# Editing a nanobody against FlgB

How can a binder cover exposed hydrocarbon while satisfying the polar groups around it? This site on FlgB, a flagellar basal body rod protein from Planctomycetota, poses that problem: helical Ile29, Leu83, Val87 and Leu90 lie among charged side chains and polar loops.

Target sequence: MTGLFSQINVLGNALSGSQQNHSVLSQNIANVNTPGYKTQQMDFKELINQLESRAAQQGRVDEVSVQEVEGLAERVDGNNVDLEREVSQLKKNALAAQAYSHLMASRLETMRRAISG

Starting nanobody: QVKLEESGGGSVQAGGSLRLSCAASGHTISSALVGWFRQVPGKEREGVARILGELGYIWYADSVRDRFTISQDNAKNTVYLQMNSLKLEDTAIYYCTLQPTKRTPELGGRPVWGQGTQVTVSS

Backbone model:
């Protein structure tokens, strides 16, 4: 029972992280035509640390900071958004969010059965 | 050739509504990032709303969130911008743009822009 609560909390935090990631990717895509704009990403080291923390297992997390993506080619206007890359990342993020949501539903059903039984 | 035909602009009193239309030909709107930019003379263009239908992606600038709604009709290959509760600061030339998500021989990944339609909000 206690392990199920921890698993549900971790999955919920992962889903929350994917929602923040969606917002970051969404902003990059919106700015594909904005002069000087630099593509942003979540700090994945910080995200992983947050998801593994004791606070995350107990349902507490902070927002993860945002940083520029390194190594992208700049256009003459200084913009470095690669739309194909960002769309691919958005698709991957949507699939991850769907997986977290599905696993969470499975864990909640397991908990429901344990209580009923 | 990819072409964008804008319509629906005009003059309206503050608090009023307008609906802009952007009909595309030469490219399917559902597989492209389509949206609206606006420009006040002497200022840079700013993004207003974007849609990529095949992903369910929709984005709004903070200044128009909850007042403007972007949508699309795939059968008519047309994107709409419903503008409600219009304010004086919404006065601008509104441009439709289409950005393919993959490079094409005709565009090479470059956006297509409409001619612009004037929206004027008066008190």
């Amino acid at each position: 029972m206690t392990g199920l609560f921890s698993q549900i909390n971790v999955l919920g935090n992962a889903l929350s992280g994917s929602q923040q990631n969606h917002s970051v990717l969404s902003q990059n895509i919106a700015n594909v035509n904005t002069p000087g704009y630099k593509t942003q990403q979540m700090d994945f080291k910080e995200l992983i640390n947050q998801l593994e923390s004791r606070a995350a297992q107990q349902g507490r997390v902070d927002e993860v900071s945002v940083q520029e993506v390194e190594g992208l080619a700049e256009r003459v206007d200084g913009n470095n958004v690669d739309l194909e890359r960002e769309v691919s990342q958005l698709k991957k993020n949507a699939l991850a969010a769907q997986a977290y949501s599905h696993l969470m539903a499975s864990r909640l059903e397991t908990m429901r059965r344990a209580i009923s039984g | 050739q990819v072409k964008l035909e804008e319509s629906g602009g005009g003059s309206v009193q503050a608090g009023g509504s307008l609906r802009l239309s952007c009909a595309a030909s030469g490219h399917t709107i559902s597989s492209a990032l389509v949206g609206w930019f606006r420009q006040v003379p002497g200022k840079e263009r700013e993004g207003v709303a974007r849609i990529l239908g095949e992903l369910g992606y929709i984005w709004y600038a903070d200044s128009v969130r909850d007042r403007f709604t972007i949508s699309q009709d795939n059968a008519k290959n047309t994107v709409y911008l419903q503008m409600n509760s219009l304010k004086l600061e919404d006065t601008a030339i509104y441009y439709c743009t289409l950005q393919p998500t993959k490079r094409t021989p005709e565009l090479g990944g470059r956006p297509v822009w409409g001619q612009g339609t004037q929206v004027t909000v008066s008190s």

All structures here are computed models, and all binding outcomes are predictions drawn from them. Numbering is sequential along each chain, with no antibody scheme. Edits are always to the binder, and each design is built from the incumbent, the best so far.

## Leu52Tyr, Gln99Trp and Pro100Trp

CDR2's Leu52 rests on target Val87. In CDR3, Gln99 hydrogen-bonds to target Asn33 and meets Leu83, which Pro100 grazes. Is predicted binding better, worse or the same with three aromatics?

Result: Far worse. No reliable pose emerges. Crowding is plausible, but no single edit can be blamed.

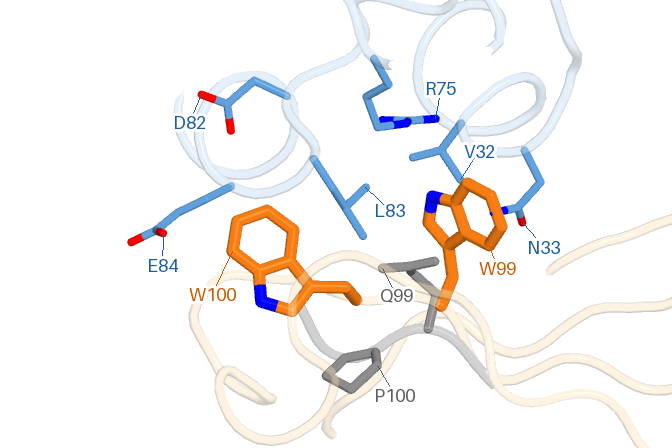
Gln99Trp and Pro100Trp overlaid on the earlier pose near target Asn33 and Leu83, with old side chains gray, new ones orange and target residues blue. In every panel, a dashed line is a polar contact in that particular model; a bond that most other predictions lack is treated as absent in the text.

## Leu33Ile

CDR1's Leu33 lies against target Ile29 and Leu83. Does isoleucine compromise predicted recognition?

Result: Yes, severely. The model cannot place the binder confidently. Both residues are equally large and nonpolar, so shape probably matters here.

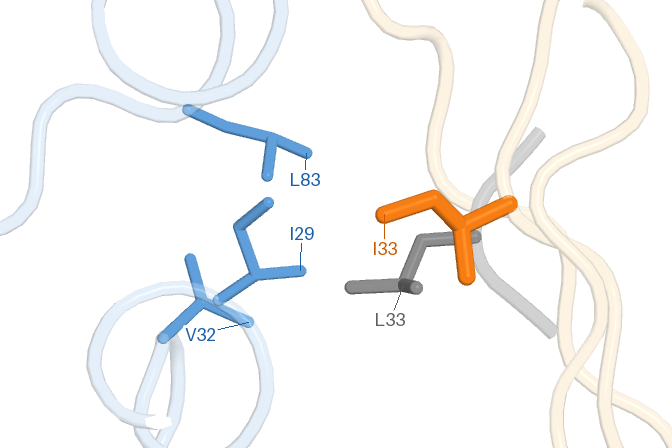
Leu33Ile beside target Ile29, Val32 and Leu83.

## Arg50Lys, Tyr57Leu and Arg110Tyr

In CDR2, Arg50 hydrogen-bonds to target Asn33 and the Ala30 backbone. Tyr57 bonds to the target's Ser26 and Ala30 backbones and covers Ile29 and Leu90. CDR3's Arg110 has no steady partner. How does this variant's predicted affinity compare?

Result: It outperforms the incumbent and replaces it, carrying all three edits forward. Lys50 keeps only the Ala30 bond, Leu57 brushes target His22, Ser26 and Leu90, and Tyr110 leans on target Arg75. Binder Glu54 gains a salt bridge to Lys91, while binder Trp113 leaves Asn33. Replacing a positive charge near Arg75 may help, though no edit is isolated.

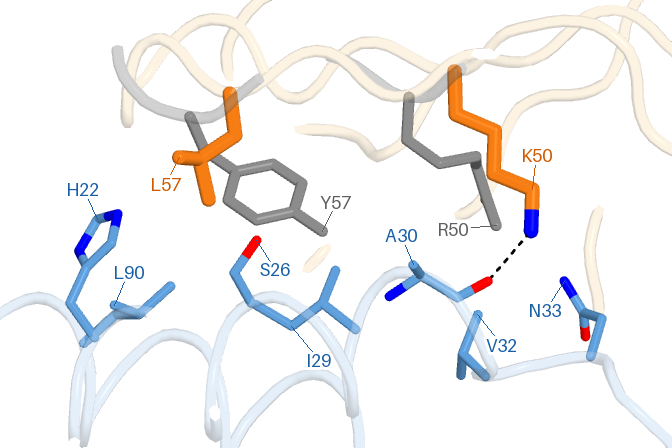
Tyr57Leu and Arg50Lys near target Ser26, Ala30, Asn33 and Leu90.

## Lys102Asn

CDR3's Lys102 sits against target Glu84. Does asparagine outperform it in the prediction?

Result: No, it underperforms badly, with no dependable pose. Losing both reach and positive charge beside a carboxylate is a likely cause.

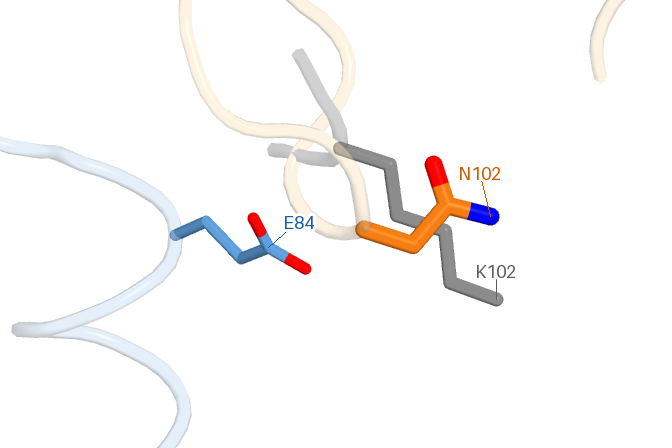
Lys102Asn beside target Glu84.

## Leu33Lys, Leu57Tyr and Tyr110Asp

Leu33 contacts target Ile29 and Leu83, Leu57 skims Ser26 and its neighbors, and Tyr110 meets Arg75. How do two new charges and a restored tyrosine affect predicted binding?

Result: The design probably underperforms by a wide margin, and its placement is uncertain. Burying lysine against hydrocarbon could be costly, although the other edits may contribute.

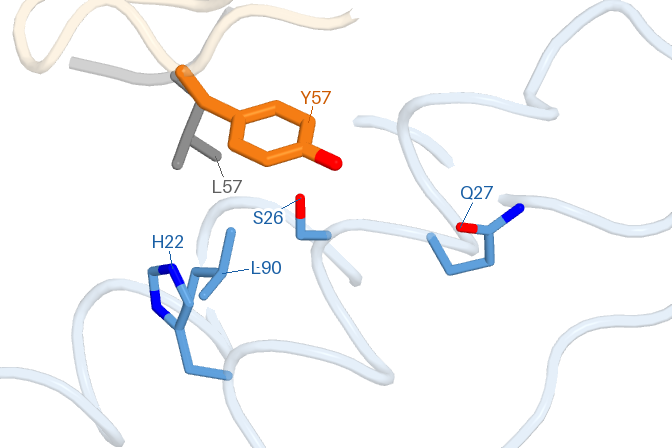
Leu57Tyr overlaid on the earlier pose near target His22, Ser26 and Leu90.

## Lys50Arg, Leu52His and Glu54Met

In CDR2, Lys50 bonds to the target's Ala30 backbone, Leu52 now touches Ile29, and Glu54 pairs with Lys91. Is predicted binding better, worse or unchanged?

Result: Much worse, without a credible pose. Methionine cannot form the salt bridge and histidine brings polarity to a nonpolar contact, so either might hurt.

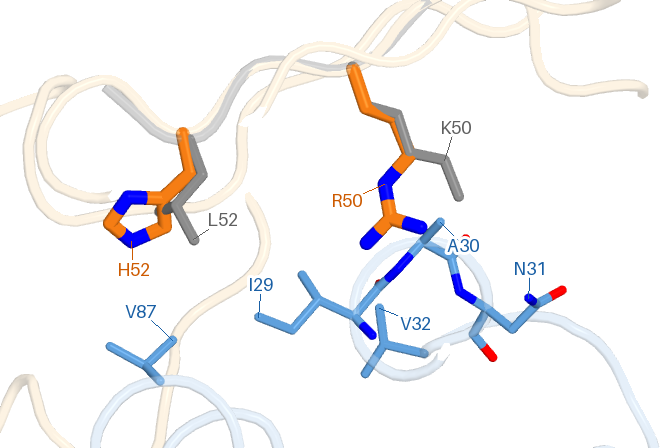
Lys50Arg and Leu52His overlaid on the earlier pose near target Ile29, Ala30 and Val87.

## Leu57His

Leu57 only lightly touches target His22, Ser26 and Leu90. Does histidine compromise modelled recognition?

Result: Yes, greatly. No convincing pose remains. Such light contacts do not explain the loss, especially as the starting design accommodates a tyrosine ring here.

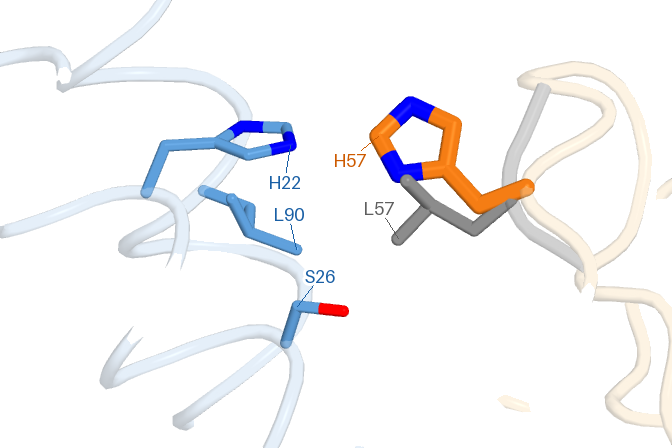
Leu57His overlaid on the earlier pose near target His22, Ser26 and Leu90.

## Leu52Val, Leu55Arg and Trp59Ile

In CDR2, Leu52 meets target Ile29, and Leu55 covers Val87, Leu90 and Lys91. Trp59 spans target Ser26, Ile29 and Ala30, hydrogen-bonding to the serine. How does the variant compare in expected affinity?

Result: It falls far short, with no trustworthy placement. The smaller side chains may leave gaps, and arginine may repel target Lys91.

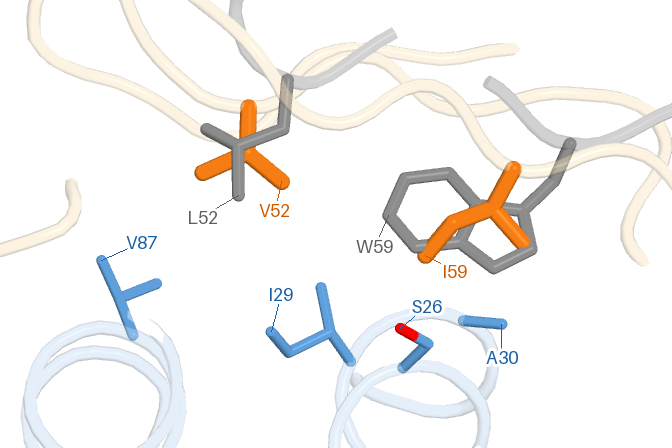
Trp59Ile and Leu52Val near target Ser26, Ile29, Ala30 and Val87.

## Leu52Val, Trp59Leu and Pro111His

Leu52 and Trp59 share target Ile29, with Trp59 also bonding to Ser26. CDR3's Pro111 rests on target Asn33. Is this variant predicted to outperform the incumbent?

Result: No, it does far worse. Val52 hardly reaches Ile29, and Leu59 keeps Ile29 and Ala30 but loses Ser26. His111 hydrogen-bonds to Asn33. Thinner packing and the lost serine bonds may outweigh that gain.

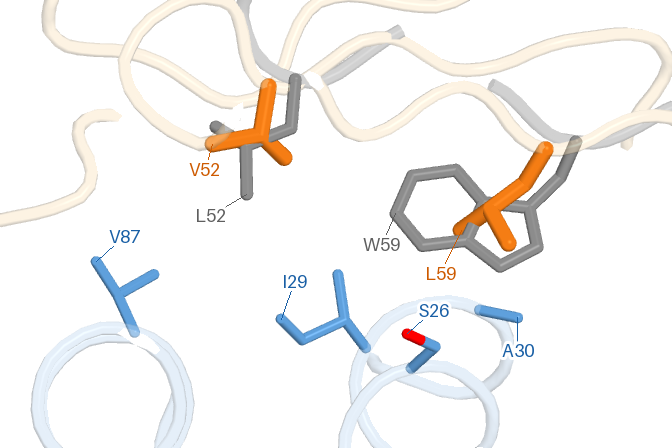
Trp59Leu and Leu52Val near target Ser26, Ile29, Ala30 and Val87.

## Pro111Asn

Pro111 offers target Asn33 a nonpolar ring. How does an amide affect predicted binding?

Result: It probably underperforms. Asn111 forms a hydrogen bond to Asn33, as His111 does, yet neither design improves. Proline's packing or backbone stiffness may be worth more.

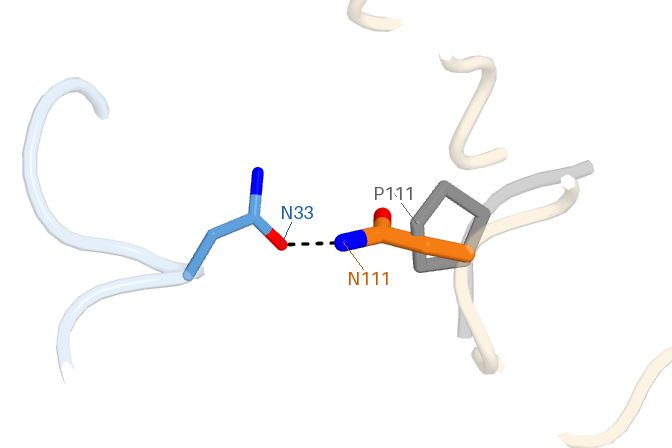
Pro111Asn beside target Asn33.

## Leu33Phe, Lys102Tyr and Pro111Ala

Leu33 contacts target Ile29 and Leu83, Lys102 meets Glu84, and Pro111 meets Asn33. Is the computed binding better, worse or the same?

Result: Far worse, with the pose unresolved. Each position is sensitive to a single edit, so extra bulk, lost charge and a looser loop are all plausible causes.

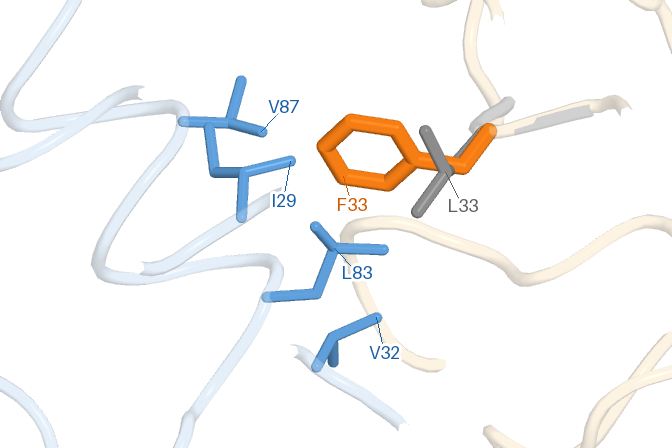
Leu33Phe overlaid on the earlier pose near target Ile29, Leu83 and Val87.

## Pro100Leu

CDR3's Pro100 just grazes target Leu83. Does leucine compromise predicted recognition?

Result: Yes, heavily. The model finds no assured pose. With so little direct contact, proline may matter mainly for shaping the loop.

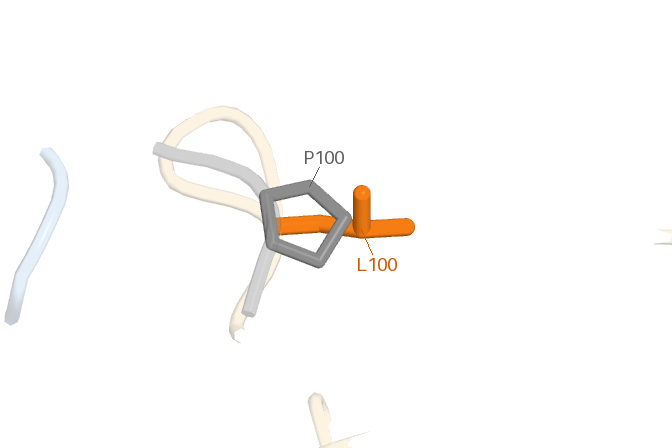
Pro100Leu overlaid on the earlier pose, with no target residue near enough to draw.

## Thr101Asp

CDR3's Thr101 nestles against target Val87. How does aspartate compare in predicted affinity?

Result: It falls far below the incumbent and lacks a reliable pose. A carboxylate probably loses its water here without finding a partner.

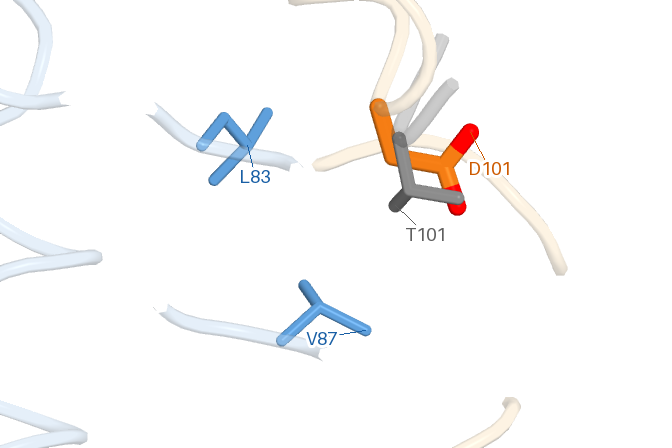
Thr101Asp beside target Leu83 and Val87.

## Lys50Arg, Gln99Arg and Lys102Arg

Lys50 bonds to the target's Ala30 backbone. Gln99 touches target Val32 and Leu83 and bonds to Asn33, while Lys102 meets Glu84. Do three arginines outperform them in the model?

Result: No, they underperform greatly, leaving the placement uncertain. Positions 50 and 102 keep their charge, so bulk or the new charge at 99 may be responsible.

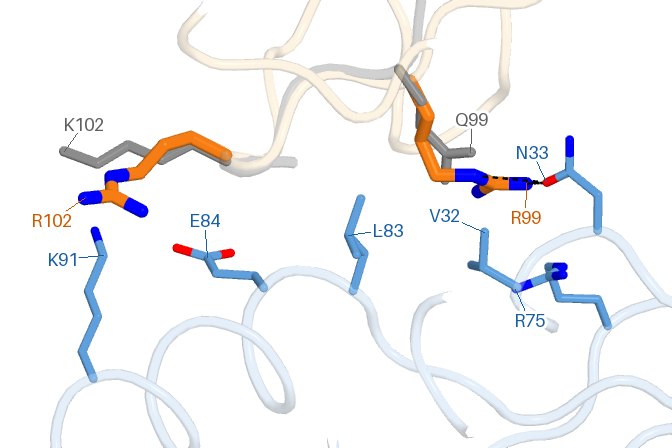
Gln99Arg and Lys102Arg near target Asn33, Leu83 and Glu84.

## Leu33His, Tyr110Ile and Pro111Lys

Leu33 lies on target Ile29 and Leu83, Tyr110 on Arg75, and Pro111 on Asn33. How do these edits affect expected binding?

Result: The design probably falls far behind, and no firm pose appears. Histidine may suit the nonpolar patch poorly, but the CDR3 edits could also hurt.

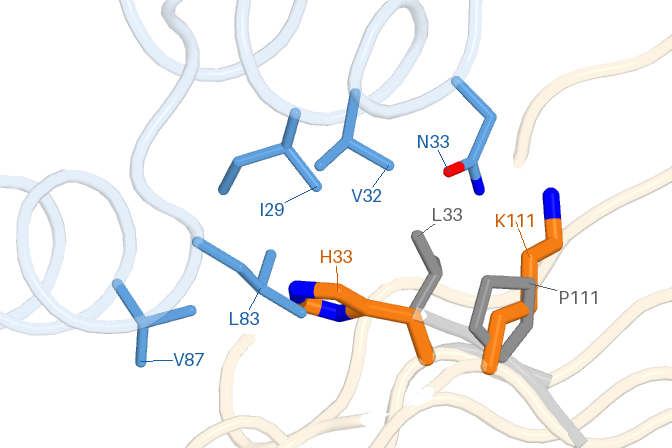
Leu33His and Pro111Lys overlaid on the earlier pose near target Ile29, Asn33 and Leu83.

## Val34Met

CDR1's Val34 has no lasting contact with the target. Is predicted binding better, worse or the same with methionine?

Result: Better, and this becomes the incumbent. Met34 makes no steady contact either, but binder Arg103 now reaches target Glu84, and binder Gly109 forms a backbone hydrogen bond to Arg75. Binder Leu52 releases Ile29. The effect is presumably indirect, perhaps through internal packing that repositions CDR3.

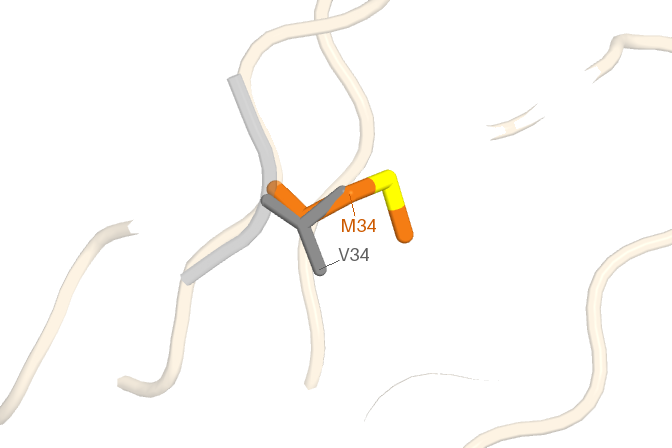
Val34Met, with no target residue near enough to draw.

## What the predictions favor

The best design carries Val34Met, Arg50Lys, Tyr57Leu and Arg110Tyr. It is predicted to bind far better than the start, with moderate confidence in its interface.

Final sequence: QVKLEESGGGSVQAGGSLRLSCAASGHTISSALMGWFRQVPGKEREGVAKILGELGLIWYADSVRDRFTISQDNAKNTVYLQMNSLKLEDTAIYYCTLQPTKRTPELGGYPVWGQGTQVTVSS

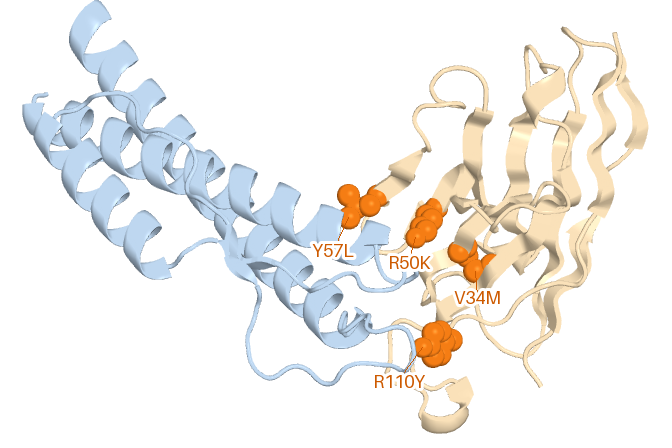
The final complex, with the target pale blue, the binder pale orange and the changed side chains as orange spheres.

The predictions favor closely fitted nonpolar contacts: binder Leu33 on target Ile29 and Leu83, Thr101 on Val87, and Leu55 on Leu90. Binder Trp59 covers the target's Ser26 to Ala30 stretch while hydrogen-bonding to the serine, and Lys50 bonds to the Ala30 backbone.

Around these, the models favor complementary charges: binder Glu54 for target Lys91, Lys102 for Glu84, and Arg103 for Asp82 and Glu84. Binder Tyr110 lies on target Arg75 and hydrogen-bonds to Asp77. Several of these preferences are never tested singly.

The predictions also favor keeping the binder's Leu57, Pro100, Pro111 and Met34, although their contacts reveal little. They argue against reshaping binder position 33, putting charge against target Val87, removing the positive charge beside Glu84, or giving up the binder's Pro111 for a hydrogen bond.